Engineer: The target is the tryptophan synthase alpha chain from Bacillales: MNRIEQTFSILQSNNKKAFIPYILAGDGGLNSLVDRLSILERFGASAIEVGVPFSDPVADGPTIQQAGLRALQNGTTLKGIIAELEKAREIISIPILLMTYLNPIYSYGIDKFVHDIRSAGVDGCIIPDLPIEEEEIITPQLEEAQIELIRLVTLTTPLERVKTISSKGRGFLYTVTVKGITGVRNEYDAKLQQFLKTVKEISPIPVMAGFGISTKEQMAELTEYCDGVIVGSKIVDLFAQNGLSEMEELMSSFKQETKLV

The starting nanobody, numbered sequentially, is: QVQLVESGGGLVQAGDSLRLSCAASGLTLSGFNLGWFRQAPGREREFVASIGRFGGSTYGTDSVKGRFAISRDNAKNTMYLQMNSLKPEDTAVYYCAAERFGSSLELTIYWGQGTQVTVSS

A model of the two together, with the target as the first chain:
């Protein structure tokens, strides 16, 4: 049982929900990555999603665009990120998920990429531009290395396709927000809640909500319909503002006492 | 300014074919997953078909499988929906969409204005 499956097994046995923060590697410099991962584990993260920076601003909001530019200007590379993750594995025990688009993997070499992330102790990959029909590019290597491919669904994914995607999935199913829907401080609409409820009924694996979440109230509402939450921009903002107290408070209801011997 | 513009809709008889086009400006479609959606009066917008950014893999709902084919021409920055063996049930406004995940895995979707397809029996 890999770290991802162990984590969800423990959470389920304790009737707890998962919190998975996102950080962009190299924002704040690569030399801060291990520290940031350690802080997030200490504050109660169930797993951590680590993004690889890229320069395409079309799909990102201003906060993430600026974080990416800072990381790229600092010379952040995929090879450098993997090296820092290997160091981080020496002191953190929770799952690490690496998020990258497909082209950086191609440039690295698929076989070498999978070998190196396995050696670094990465537990899962998120490759958002890789549709289910094209997964064979990398799934033989990921399966051999026992690295989970985390699959995604959205509000625009038809339910028949959700069933197909979730039935192939291991680890958890990532339900992804649509840009420009509810605001960080606004209530979620009934359409989102119904979508999560339906996906949770369909999915044989844990369901995570990756929506523009910024408050404990929003998280409490969403976790009634799913197994946990993924929080991105808010975490990136809090690190940029040195808002560690606010971050700890945001995460406090997810902290569990199963960490470390 | 990002703009997606559909064309090729119209009134046809059951059994006819239509080809919808969607031309993009202000963004390069090759970086996006592409799809077609439709909305009949009084109903919610529903997914029809999609094509991945690499262009080799397509997916269509059961109601259109074997009849509709989505394609993309990245050189013309255009996507297409070939609709064959049209049925009255296919009557709807058809929307093209371009979607891409951002770095924090928020989905950005750009929508076209829509084109009417009406299939008479």
């Amino acid at each position: 049982m890999n770290r991802i499956e162990q984590t969800f097994s423990i959470l389920q046995s304790n009737n707890k929900k998962a919190f998975i923060p996102y950080i962009l590697a190299g924002d704040g410099g690569l030399n801060s990555l291990v520290d940031r991962l350690s802080i997030l584990e200490r504050f109660g993260a169930s797993a951590i999603e680590v993004g690889v920076p890229f320069s395409d601003p079309v799909a990102d909001g201003p906060t993430i665009q600026q974080a990416g530019l800072r990381a790229l200007q600092n010379g952040t590379t995929l090879k450098g990120i993997i090296a820092e993750l290997e160091k981080a594995r020496e002191i953190i025990s929770i799952p690490i998920l690496l998020m990258t688009y497909l082209n950086p993997i191609y440039s690295y070499g698929i076989d070498k990429f999978v070998h190196d992330i396995r050696s670094a102790g990465v537990d899962g990959c998120i490759i958002p531009d890789l549709p289910i029909e094209e997964e064979e590019i990398i799934t033989p290597q990921l399966e051999e290395a026992q690295i989970e491919l985390i699959r995604l669904v959205t509000l625009t994914t038809p339910l028949e396709r959700v069933k197909t995607i979730s039935s192939k999935g291991r680890g958890f199913l990532y339900t992804v927000t649509v840009k420009g829907i509810t605001g960080v401080r606004n209530e979620y609409d009934a359409k989102l809640q119904q979508f999560l409820k339906t996906v949770k009924e369909i999915s044989p694996i844990p369901v995570m909500a990756g929506f523009g979440i910024s408050t404990k109230e929003q998280m409490a509402e969403l976790t009634e319909y799913c197994d946990g939450v993924i929080v991105g921009s808010k975490i990136v903002d809090l690190f940029a503002q040195n808002g560690l107290s606010e971050m700890e408070e945001l995460m406090s209801s997810f902290k569990q006492e199963t960490k470390l011997v | 300014q990002v703009q997606l513009v559909e064309s090729g809709g119209g009134l046809v008889q059951a059994g006819d074919s239509l080809r919808l086009s969607c031309a993009a400006s202000g963004l390069t479609l090759s970086g996006f997953n592409l799809g077609w959606f439709r909305q009949a009066p009084g109903r919610e917008r529903e997914f029809v078909a999609s094509i991945g950014r690499f262009g080799g893999s397509t997916y269509g709902t059961d109601s259109v499988k074997g009849r509709f084919a989505i394609s993309r021409d990245n050189a013309k920055n255009t996507m297409y929906l070939q609709m064959n063996s049209l049925k009255p049930e296919d009557t709807a406004v058809y929307y093209c969409a371009a979607e891409r995940f951002g770095s924090s895995l928020e989905l950005t979707i750009y929508w076209g204005q829509g084109t009417q397809v009406t299939v008479s029996s």

Analyst: All structures and outcomes here are computed predictions, not laboratory measurements.

Engineer: The first round swaps Gly102 to Trp and Leu105 to Phe in the binder's CDR3. What happens?

Analyst: The Gly102 backbone hydrogen-bonds to target Tyr101, while Leu105 nestles among target Met99, Ile126, Pro128, Leu152 and Tyr174. Predicted affinity decreases sharply, and no reliable pose emerges. Either larger ring could crowd this site.

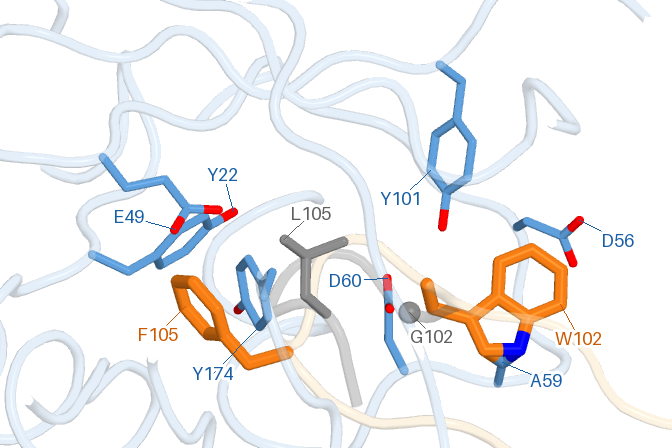
Gly102 to Trp and Leu105 to Phe near target Asp60, Tyr101 and Tyr174, with old side chains gray, new ones orange and target residues blue. Throughout, dashed lines are the polar contacts of just the one model drawn; the text goes by what most predictions agree on, which may be fewer bonds.

Engineer: What about Tyr59 to Leu in CDR2?

Analyst: Tyr59 rests against target Arg161. The modelled interface deteriorates badly, leaving the binder's placement uncertain. Leucine may be a poor substitute for a flat ring alongside arginine.

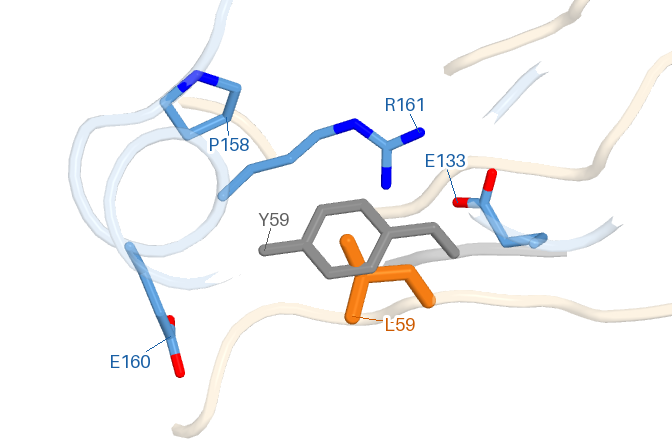
Tyr59 to Leu near target Glu160 and Arg161.

Engineer: And Tyr59 to Val, with Phe32 to Val in CDR1?

Analyst: These rings touch target Arg161 and Val58, respectively. Predicted affinity decreases, again without a dependable pose. Valine may be too short at either position.

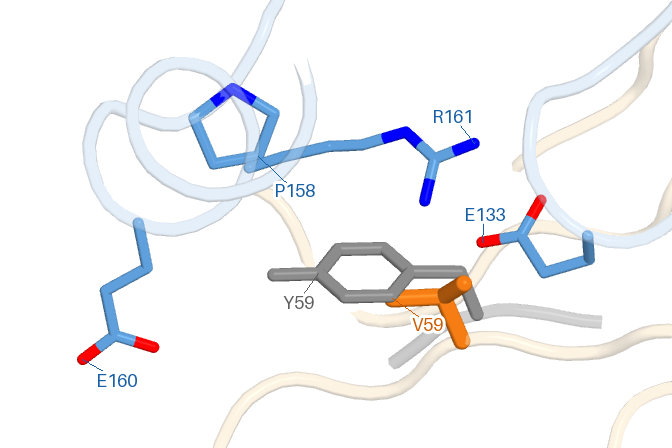
Tyr59 to Val near target Glu160 and Arg161.

Engineer: How does Thr108 to Tyr fare in CDR3?

Analyst: Thr108 hydrogen-bonds to the backbone of target Ala59 and leans on target Lys179. The modelled interface deteriorates severely. With no trustworthy pose the cause is unclear, though this version of the binder may depend on the threonine's contacts.

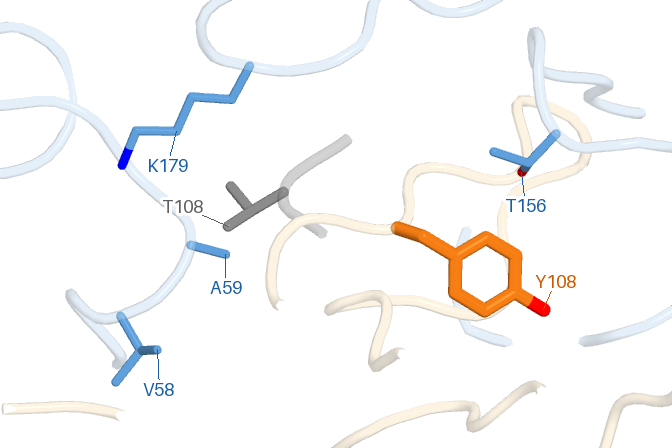
Thr108 to Tyr, laid onto the earlier design's pose, near target Ala59 and Lys179.

Engineer: Suppose Thr108 to Leu comes with Leu107 to Thr?

Analyst: Thr108 has those same partners. Leu107 touches target Thr154 and Val178, and pairs backbone to backbone with target Thr177 and Lys179. There is a large decrease in predicted affinity, and no convincing pose. One swap removes a hydroxyl and the other shrinks a hydrophobic side chain, so either could be responsible.

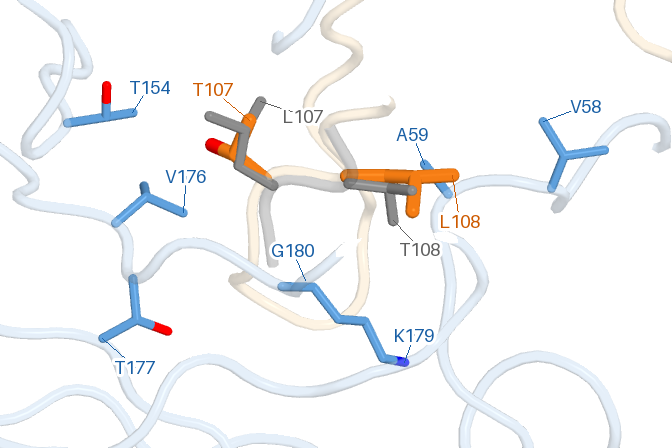
Leu107 to Thr and Thr108 to Leu near target Ala59, Thr154 and Lys179.

Engineer: What does Gly102 to Ala do alone?

Analyst: Glycine offers only its backbone bond to target Tyr101. The modelled interface deteriorates. Alanine keeps that bond and meets target Ala59 and Asp60, but binder Ser57 loses its backbone bond to target Glu134, and binder Ser104 leaves target Tyr22. Even a methyl group may shift how the loops sit.

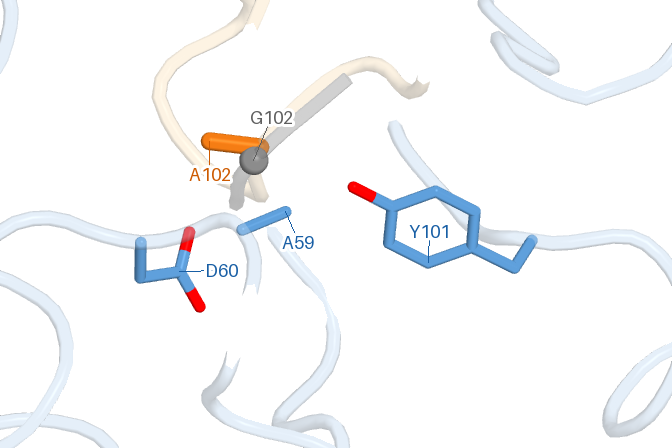
Gly102 to Ala near target Ala59, Asp60 and Tyr101.

Engineer: And Ile109 to Ala, further along CDR3?

Analyst: Ile109 lies against target Val178. Predicted affinity decreases steeply, with no settled pose. That hydrophobic contact probably helps secure this end of the loop. The starting design remains the current lead.

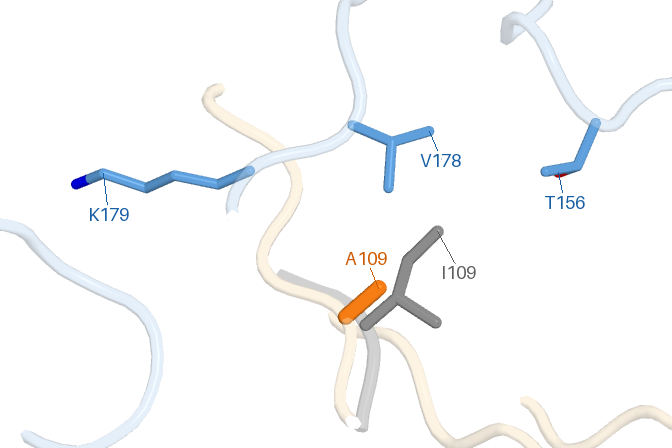
Ile109 to Ala near target Thr156, Val178 and Lys179.

Engineer: What comes of Gly52 to Ser in CDR2?

Analyst: Gly52 only grazes target Pro131. The modelled interface improves, making this the current lead. Serine sits against the proline, plausibly filling a small gap. Binder Phe54 also reaches target Tyr106 and binder Glu99 hydrogen-bonds to target Thr156, although binder Tyr110 loses its bond to the backbone of target Val58.

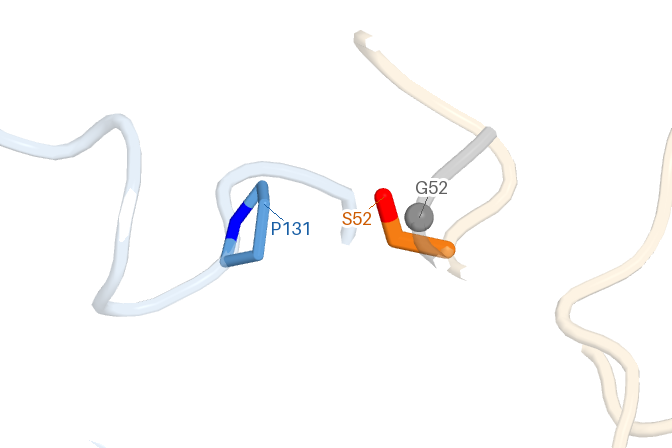
Gly52 to Ser beside target Pro131.

Engineer: With Ser52 in place, what about Leu34 to Asn in CDR1 and Phe54 to Ile in CDR2?

Analyst: Leu34 has no lasting target contact, while binder Phe54 touches target Leu102, Tyr106, Glu134 and Ile137. Predicted affinity is essentially unchanged, and neither swap is kept. Asn34 also makes no steady contact, and Ile54 meets target Leu102 and Asp129. That patch may tolerate a smaller hydrophobic residue.

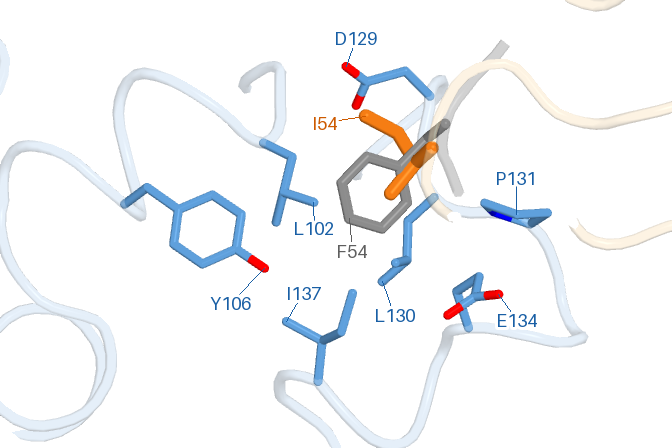
Phe54 to Ile near target Leu102, Tyr106, Asp129 and Ile137.

Engineer: How does Thr108 to Tyr behave on the current lead?

Analyst: Here Thr108 only brushes target Val58, Ala59 and Lys179. The modelled interface holds about level, so threonine stays. Tyrosine hydrogen-bonds to the backbone of target Ala59 and Gly61 and contacts Asp60, Lys179 and Ile181, while binder Glu99 loses its bond. The same swap was very costly before Ser52, so its effect seems to depend on the surrounding design.

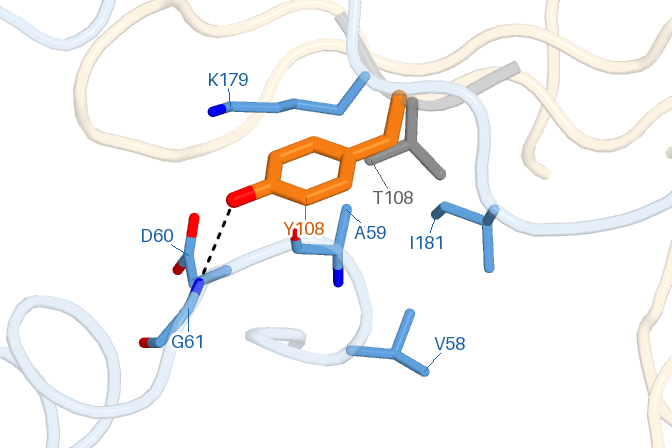
Thr108 to Tyr near target Ala59, Gly61, Lys179 and Ile181.

Engineer: What about Arg100 to Pro with Leu107 to Phe, both in CDR3?

Analyst: Arg100 forms a salt bridge with target Asp56 and touches target Ala59. Leu107 holds target Thr154, Val178 and the neighbouring backbone. Predicted affinity decreases drastically, and no credible pose remains. Proline removes the charge and constrains the loop, while phenylalanine adds bulk, and their effects can't be separated.

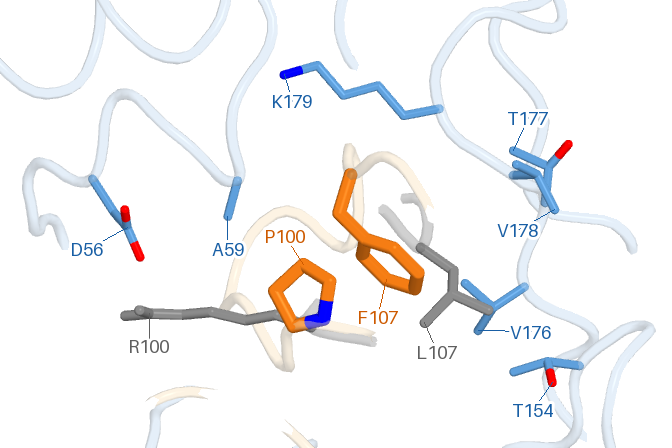
Arg100 to Pro and Leu107 to Phe, laid onto the earlier design's pose, near target Asp56, Thr154 and Val178.

Engineer: And Gly102 to Leu with Ser103 to Asn?

Analyst: Gly102 bonds to target Tyr101, and Ser103 hydrogen-bonds to target Tyr22 and Asp60 while touching target Phe54. The modelled interface deteriorates. Those bonds survive, Leu102 meets target Ala59 and Asp60, and Asn103 trades target Phe54 for Ile64. However, CDR2 loses contact with target Tyr106 and Glu133. The pattern fits a preference for glycine at 102, though asparagine may contribute.

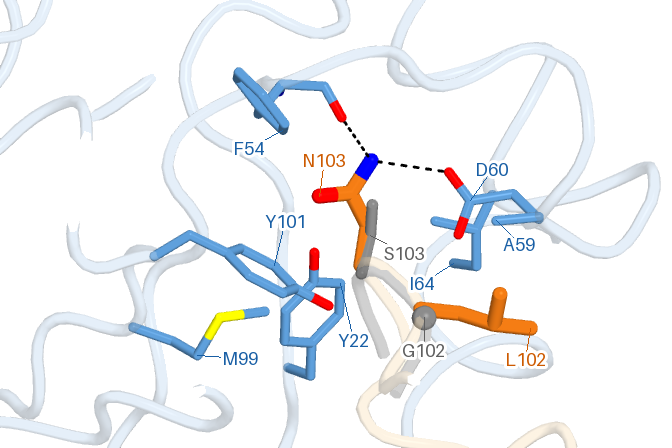
Gly102 to Leu and Ser103 to Asn near target Tyr22, Asp60 and Tyr101.

Engineer: What happens with Gly55 to Arg in CDR2 and Phe101 to Tyr in CDR3?

Analyst: Gly55 hardly reaches target Glu134. Binder Phe101 sits against target Pro128, Thr154 and Val176, with a backbone bond to target Tyr101. Predicted affinity increases, and both swaps join the current lead. Arg55 hydrogen-bonds to target Tyr106, makes a backbone bond to Glu134 and lies along Glu134 and Ile137. The new tyrosine keeps the ring's contacts and adds packing with target Tyr101 and Leu152. Binder Ser52 also gains a bond to target Glu134. Arginine's reach and the fuller ring contacts are both plausible contributors.

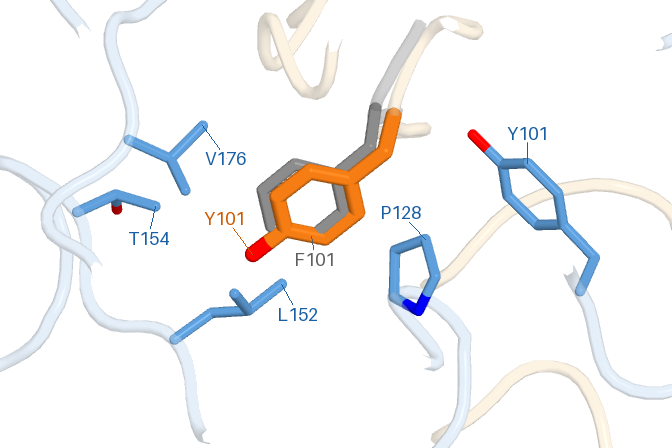
Phe101 to Tyr among target Tyr101, Pro128, Leu152, Thr154 and Val176.

Engineer: And Asn33 to Thr in CDR1?

Analyst: Asn33 makes no persistent contact with the target. The modelled interface improves, so the current lead takes Thr33. Threonine has no steady contact either, but binder Phe32 and Arg100 now touch target Val58, and binder Tyr110 regains its bond to that residue's backbone. The benefit is probably indirect, through the positioning of nearby loops.

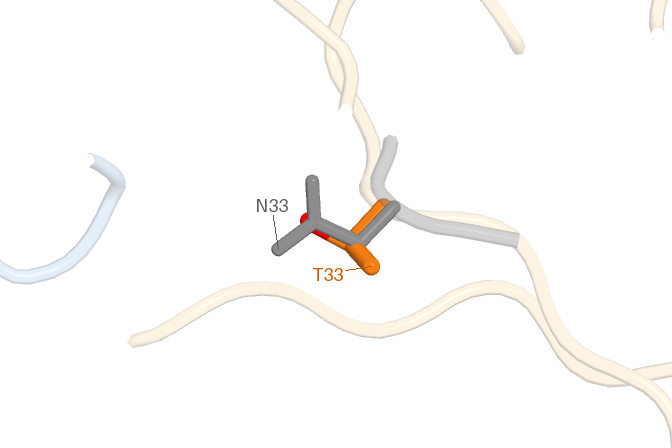
Asn33 to Thr, with no target residue close enough to be drawn.

Engineer: How do Tyr59 to Phe and Leu107 to Trp fare together?

Analyst: Tyr59 now hydrogen-bonds to target Glu160 as well as touching Arg161, and Leu107 retains its usual partners. Predicted affinity decreases greatly. Phe59 keeps the arginine contact but lacks the hydroxyl for Glu160. Trp107 reaches target Val176 yet loses the backbone bond to Thr177, and binder Tyr110 lets go of target Val58. The missing hydroxyl, the bulky indole or both could explain it.

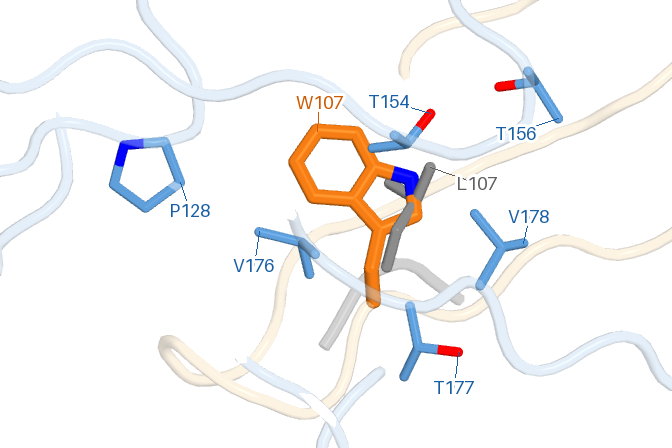
Leu107 to Trp near target Thr154, Val176, Thr177 and Val178.

Engineer: What about Leu107 to Arg by itself?

Analyst: Leucine again starts against target Thr154 and Val178, with backbone bonds to Thr177 and Lys179. The modelled interface deteriorates. Arginine preserves these contacts and adds hydrogen bonds to target Thr154 and Thr156, but binder Phe32 and Arg100 leave target Val58, and binder Tyr101 leaves Thr154. Its length may displace its neighbours, outweighing the new bonds.

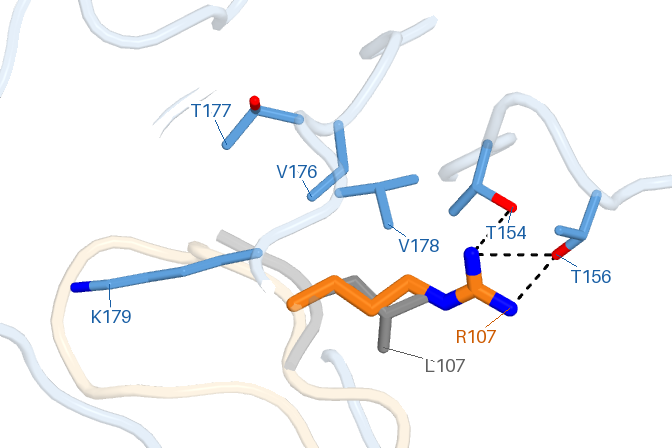
Leu107 to Arg near target Thr154, Thr156 and Val178.

Engineer: And Gly56 to Glu in CDR2?

Analyst: The Gly56 backbone hydrogen-bonds to target Glu134. Predicted affinity hardly moves, and glycine is retained. Glutamate only skims Glu134, and the contacts don't explain why losing the bond costs so little.

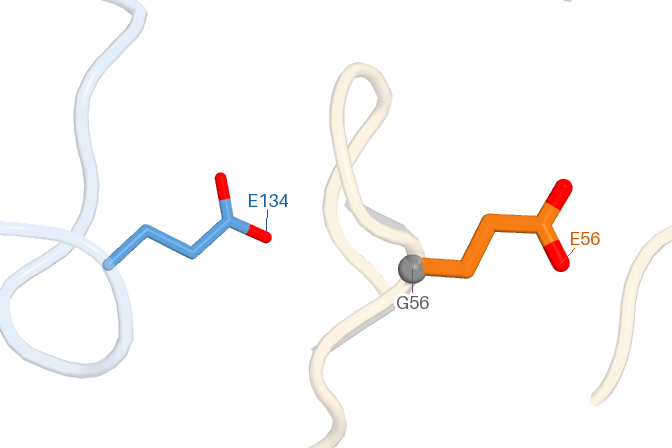
Gly56 to Glu beside target Glu134.

Engineer: Which design comes out best overall?

Analyst: The one carrying Asn33 to Thr, Gly52 to Ser, Gly55 to Arg and Phe101 to Tyr. Its modelled interface is confidently placed and greatly improved over the start: QVQLVESGGGLVQAGDSLRLSCAASGLTLSGFTLGWFRQAPGREREFVASISRFRGSTYGTDSVKGRFAISRDNAKNTMYLQMNSLKPEDTAVYYCAAERYGSSLELTIYWGQGTQVTVSS

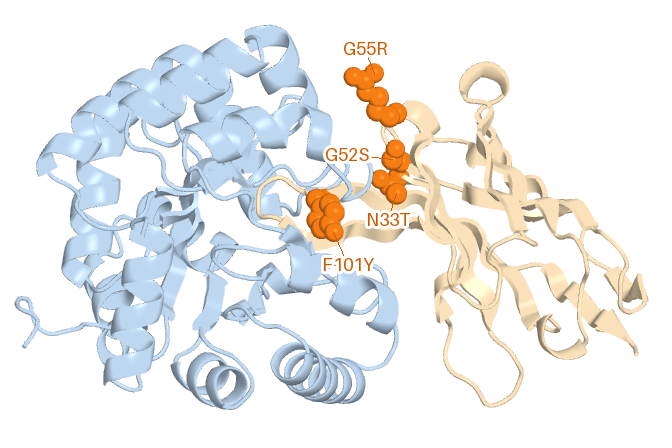
The whole final complex, with the target pale blue, the binder pale orange and side chains that differ from the start as orange spheres.

Engineer: So what does this target want from a binder?

Analyst: The predictions favor a closely fitting CDR3. That means an aromatic residue at 101 against target Pro128 and Val176, glycine at 102, and aliphatic side chains at 107 and 109 against target Val178. They also support keeping Arg100 opposite target Asp56, Ser103 by target Asp60 and Leu105 in its hydrophobic pocket, though those change only in pairs.

In CDR2, they favor serine at 52 against target Pro131 and tyrosine at 59 by target Glu160 and Arg161. Arginine at 55, reaching target Tyr106 and Glu134, looks useful alongside binder Tyr101. Threonine at 33 seems to help from behind the interface, while positions 54 and 56 appear more tolerant.

The changes to avoid are adding a side chain at 102, replacing Tyr59 or Leu107, and trimming Ile109. Bulk at 108 brings no predicted gain, and new contacts can be a poor trade when neighbouring residues lose theirs.